# Minibinder design review: a PRTRC system ThiF family protein

The target is a PRTRC system ThiF family protein from Gammaproteobacteria.

Target sequence: MKWKTPIEYLSQEVDVVLIGCGGTGSFVMGELSMLHDLLARLGHPGISVTAYDGSPVREANLGRQRFHAADLGLPKAQALVDAERCYNGFAWEAKADYDVGQGHFNRRRPTVYITAVDKPSFRAQFGSKFATLSKGNGLWIDAGNDNKTGQVVLGGAGLPTAYDLFAGQYEVMVDDLSKSCSSAEAVAKQDFGVNSTAARIVGQLMWNMFRHGGLDSHGAFFDVHRLSVDPIPIDEKVWSSFGYSPKTQ

Starting binder sequence: DDDDDDDRQEIRAMRKQLMAYMRQLTKLLKKIDDSDDDDNDELREEYEKYKRKYKKLLKKFRALAKKNN

All structures, and all verdicts on whether a mutation helps binding, are computed rather than measured.

## The flanks of the interface

The first trial puts methionine in place of Leu29, which sits on binder helix 1 against the target's Lys237 and Val238. The variant ranks lower, so the starting sequence remains the working design. Methionine keeps both partners; elsewhere, binder Tyr47 gains a hydrogen bond to target Ser241 and binder Phe61 leaves target Val172. A more flexible side chain may cost more to hold in position.

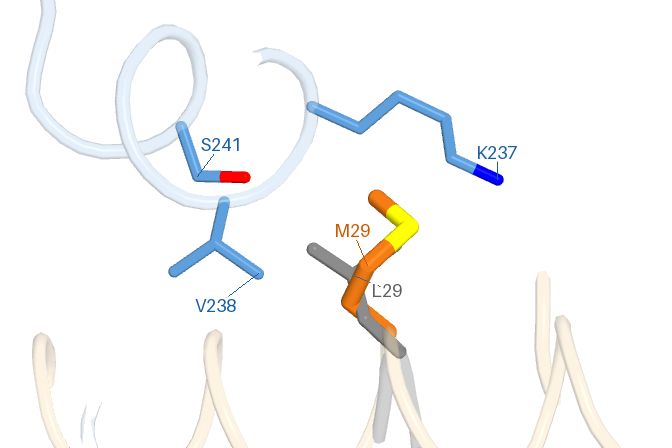
Methionine in place of Leu29 near target Lys237 and Val238, with the old side chain gray, the new one orange and target residues blue. Only one of the repeated predictions is pictured each time, with dashes for its possible hydrogen bonds; some don't hold up in repeat predictions, and the text doesn't count them.

Next comes glutamine in place of Arg15, a helix 1 residue resting on target Met173. The modelled interaction is essentially unchanged, and arginine stays. Glutamine retains that contact and hydrogen-bonds to target Gln169, which suggests that the positive charge is dispensable.

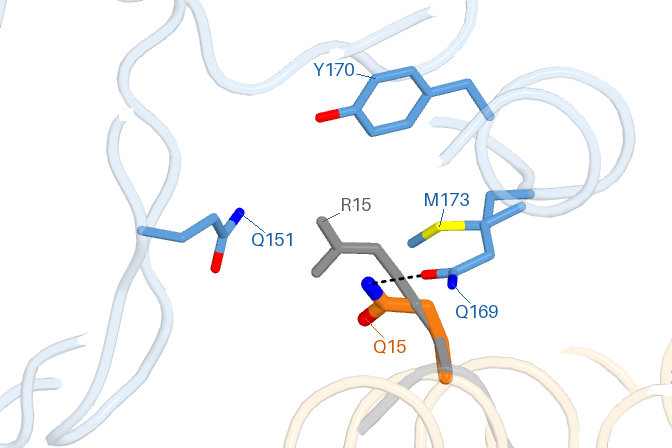
Glutamine in place of Arg15, with target Gln169 and Met173.

On binder helix 2, tryptophan in place of Leu64 alters a position with no lasting target contact. The ranking holds level, and the mutation is left behind. Even this large ring finds no stable partner, which probably explains the result.

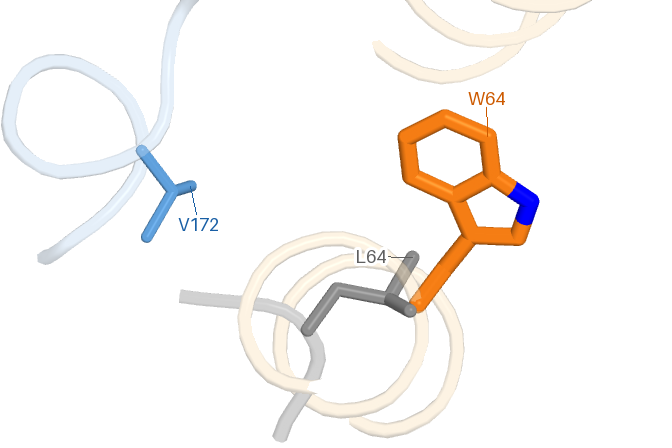
Tryptophan in place of Leu64, with target Val172.

## Helix 1 over target Phe221

Histidine in place of Arg23 removes a side chain that lies against the target's Phe221, hydrogen-bonds to its Ser228 and forms a salt bridge with its Asp230. The predicted effect is positive, and His23 enters the working design. Histidine touches target Phe221 and now Phe222, and hydrogen-bonds to Asp230. A compact polar ring may suit this aromatic and acidic patch well enough to outweigh the losses, which include binder Lys27's salt bridge to Asp230 and binder Arg15's contact with target Met173.

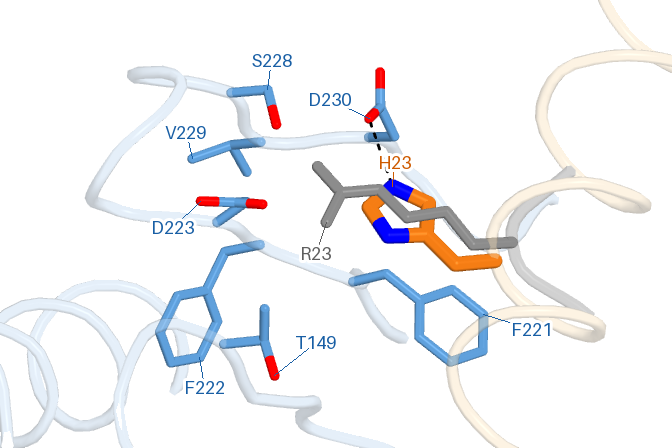
Histidine in place of Arg23, with target Phe221, Phe222, Ser228 and Asp230.

The following trial places tyrosine in place of Met22, which nestles among the target's Phe166, Phe221 and Phe242. This design ranks far lower and is dropped. No reliable bound arrangement emerges, so there are no new contacts to read. A plausible inference is that a rigid, bulky ring cannot fit among these phenylalanines.

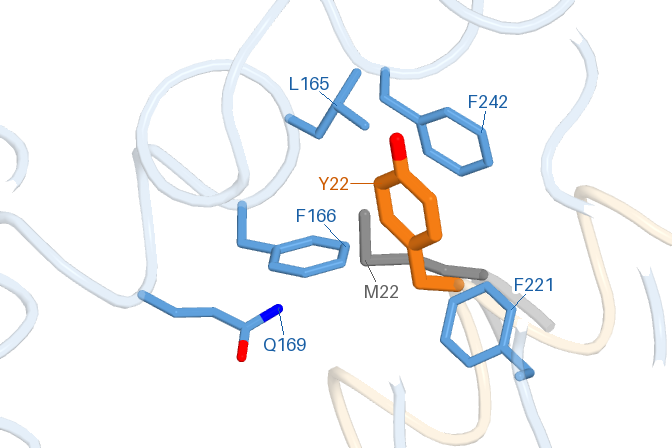
Tyrosine in place of Met22, with target Phe166, Phe221 and Phe242.

## The target's stretch from Phe166 to Asp176

Early in helix 1, methionine in place of Arg8 changes a residue that touches target Val174. The predicted effect is neutral, and Arg8 is retained. Methionine extends along target Val174, Asp175 and Asp176, but a nonpolar side chain presumably gains little from acidic neighbors.

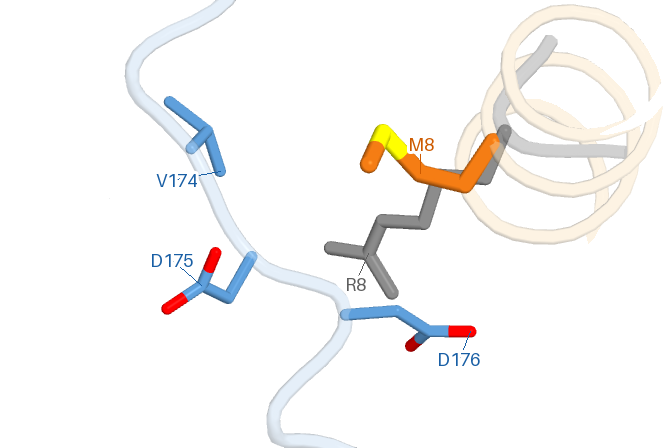
Methionine in place of Arg8, with target Val174, Asp175 and Asp176.

Arginine in place of Lys66 is a mutation near the end of helix 2, where lysine has no consistent target partner. It ranks alongside the working design and is not adopted. Arginine only grazes target Glu171, probably too lightly for the opposite charges to matter.

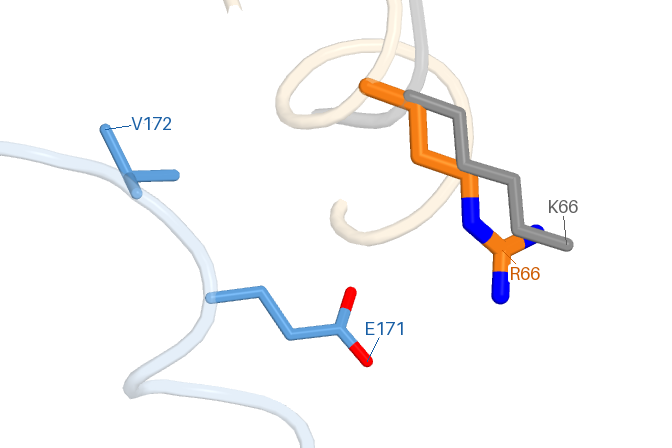
Arginine in place of Lys66, with target Glu171 and Val172.

Back on helix 1, isoleucine in place of Leu18 reshapes a side chain that leans on target Gln169. Predicted binding hardly moves, so leucine stays. Isoleucine meets the same residue, apparently serving equally well, and a salt bridge appears between binder Arg12 and target Asp146 without evident benefit.

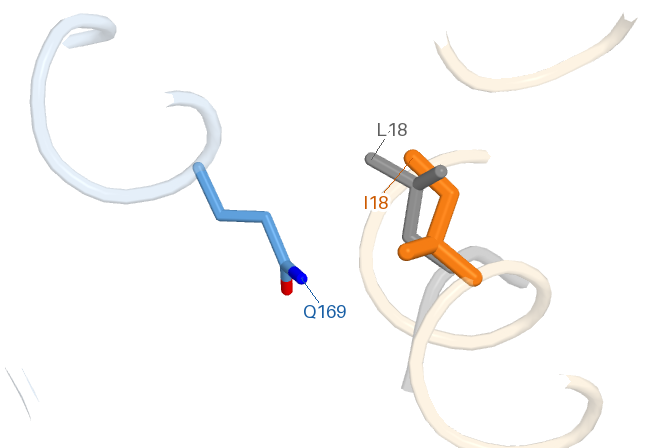
Isoleucine in place of Leu18, with target Gln169.

One position along, aspartate in place of Met19 affects contacts with the target's Gln151, Phe166 and Gln169. The modelled interaction gets much weaker, and Met19 is kept. The binder can no longer be placed on the target with confidence. Aspartate probably gives up methionine's nonpolar packing while forcing a charge away from water beside Phe166.

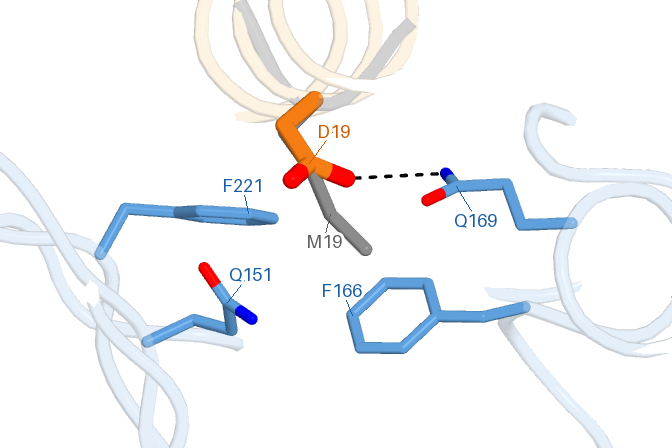
Aspartate in place of Met19, with target Gln151, Phe166 and Gln169.

Glutamate in place of Lys66 reverses the charge at the helix 2 position that lacks a regular target contact. The ranking is about the same, and lysine remains. Glutamate finds no lasting partner either, so charge here seems unimportant.

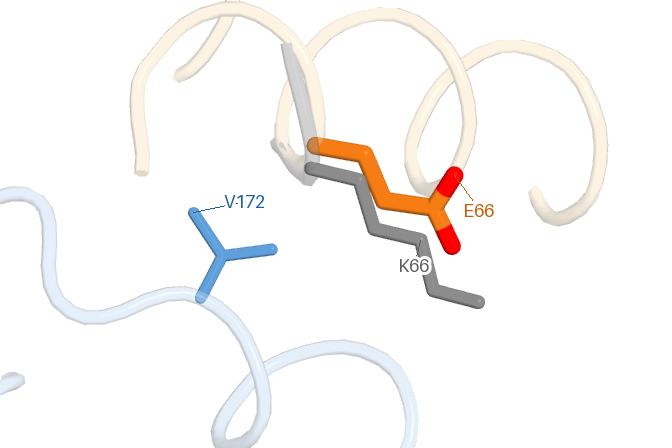
Glutamate in place of Lys66, with target Val172.

## The aromatic patch at target Phe221 and Phe242

On helix 1, valine in place of Thr26 changes a residue that sits on target Phe221. The modelled interaction gets stronger, and Val26 is carried forward. Valine reaches target Phe242 as well as Phe221. It resembles threonine in shape but has a methyl where threonine has a hydroxyl, which likely suits these nonpolar rings. Binder Asp33 also no longer lies close to the like-charged target Asp235 in this model, which may contribute.

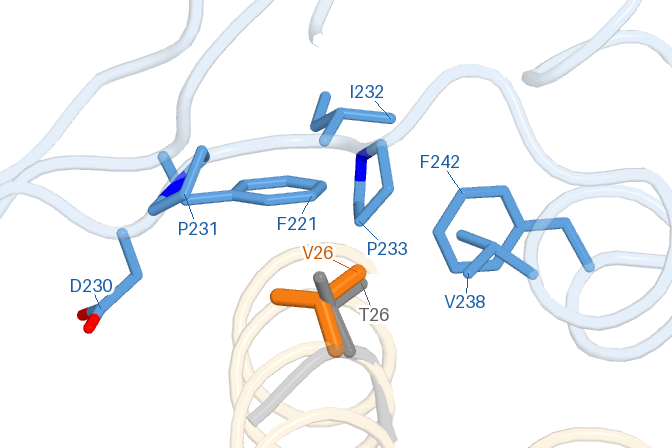
Valine in place of Thr26, with target Phe221, Pro233 and Phe242.

A helical turn away, alanine in place of Met22 shortens the side chain facing target Phe166, Phe221 and Phe242. The variant ranks higher and becomes the working design. Alanine still touches Phe221 and Phe242, though not Phe166. Binder Arg15 regains target Met173, and binder Leu25 and Tyr47 engage target Ser241, while binder Arg12 loses a salt bridge to target Asp176. Taken with the tyrosine trial, this suggests that space is tight and a small residue lets the surrounding binder settle better.

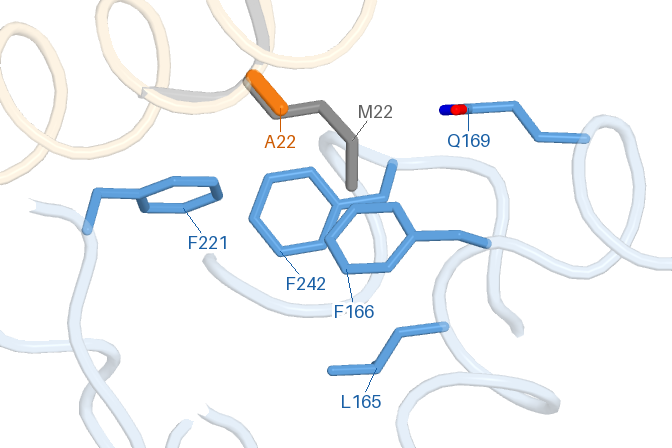
Alanine in place of Met22, with target Phe166, Phe221 and Phe242.

## The target's loops at Met173 and Asp146

Glutamine in place of Arg15 returns in this new background, where arginine contacts target Pro120 and Met173. Again the predicted effect is neutral, and the working design keeps arginine. Glutamine holds Met173 and hydrogen-bonds to the backbone of target Val174. Binder Ile11 also picks up Val174, while binder Arg62 leaves target Val172, so gains and losses may cancel.

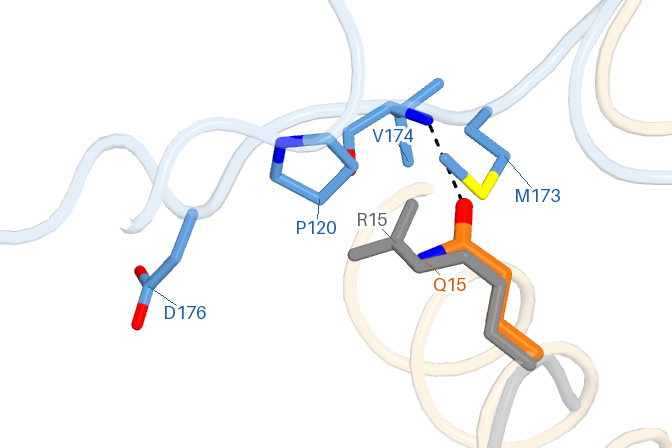
Glutamine in place of Arg15, with target Pro120, Met173 and Val174.

Tyrosine in place of Arg12 replaces a helix 1 residue that forms a salt bridge with target Asp146. The predicted effect is negative, and the mutation is discarded. Tyrosine lies against target Asp176 and hydrogen-bonds to the backbone there and at Leu177. That apparently fails to repay the missing salt bridge, although binder Arg15 also loses target Met173, and binder Arg62 loses its hydrogen bond to target Gly168 and its contact with Val172.

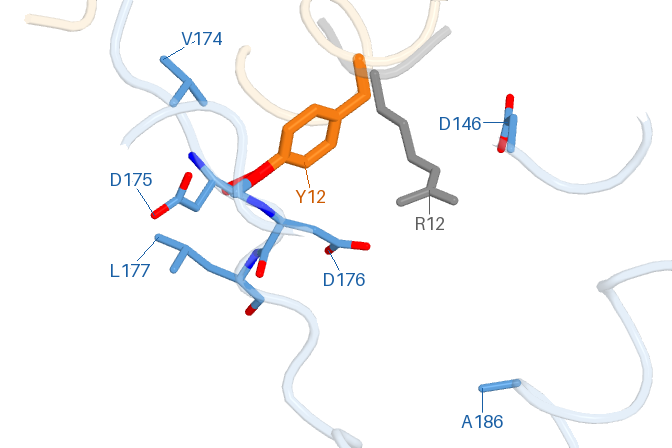
Tyrosine in place of Arg12, with target Asp146, Asp176 and Leu177.

## The rims at target Pro231 and Gly168

Late in helix 1, asparagine in place of Lys30 alters a residue with no persistent hold on the target. The design ranks lower, so Lys30 stays. Asparagine hydrogen-bonds to the backbone of target Pro231 and touches Pro233, and binder Lys16 and Met19 gain contacts too. However, binder Arg15 parts from target Met173 and binder Arg62 from target Gly168. These distant losses may matter more, but the contacts give no clear explanation.

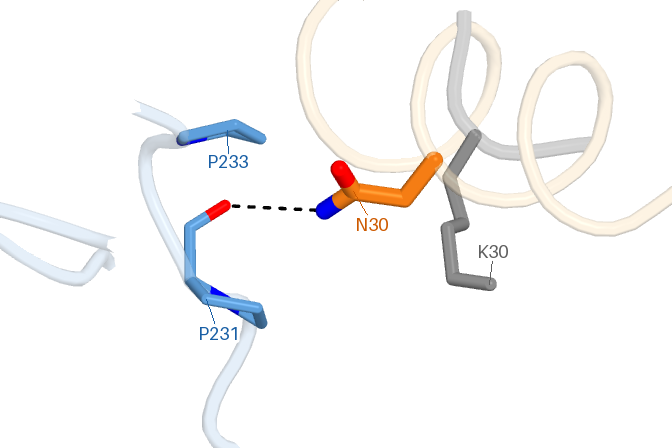
Asparagine in place of Lys30, with target Pro231 and Pro233.

On helix 2, tryptophan in place of Phe61 enlarges a ring that rests on target Gln169 and Val172. The modelled interaction weakens, and phenylalanine is retained. Tryptophan keeps both partners and adds target Gly168, but binder Arg62 loses its backbone hydrogen bond to Gly168 and its packing against Gly168 and Val172. The larger ring probably displaces its neighbor.

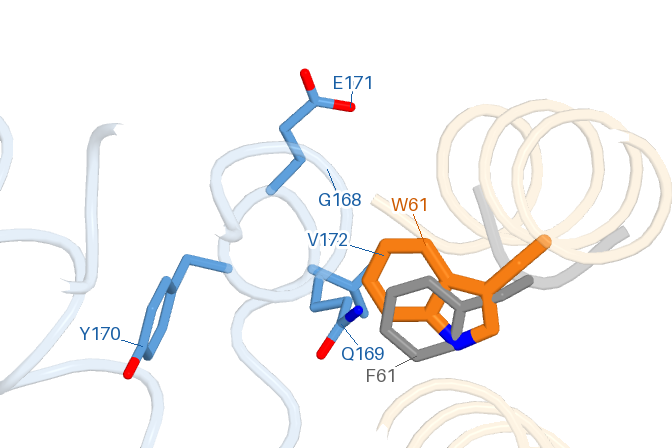
Tryptophan in place of Phe61, with target Gly168, Gln169 and Val172.

## The whole interface

The best design carries alanine in place of Met22, histidine in place of Arg23 and valine in place of Thr26. It ranks far higher than the start, and its interface is predicted with confidence.

Final binder sequence: DDDDDDDRQEIRAMRKQLMAYAHQLVKLLKKIDDSDDDDNDELREEYEKYKRKYKKLLKKFRALAKKNN

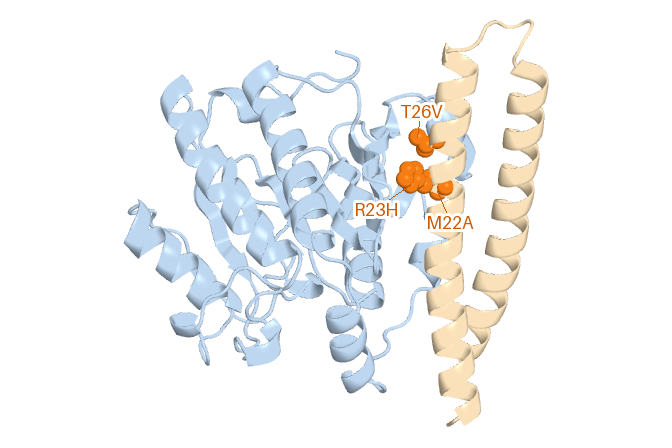
The final complex, with the target pale blue, the binder pale orange and the changed side chains Ala22, His23 and Val26 as orange spheres.

The predictions favor a close fit between helix 1 and the target's Phe166, Phe221 and Phe242. On the binder, that means a nonpolar methionine at 19, a small side chain at 22, a compact ring at 23 that can hydrogen-bond to target Asp230, and a small nonpolar group at 26. Around this core, they favor keeping binder Leu29 against target Val238, binder Arg12 paired with target Asp146, and binder Phe61 leaving its neighbor Arg62 room to reach target Gly168. Binder positions 8, 15, 18, 64 and 66 tolerate the mutations tried, without gain.

Above all, the predictions disfavor a bulky ring at binder position 22 and a negative charge at 19. They also count against tyrosine at 12, asparagine at 30 and tryptophan at 61, each of which adds local contacts while established ones elsewhere are lost.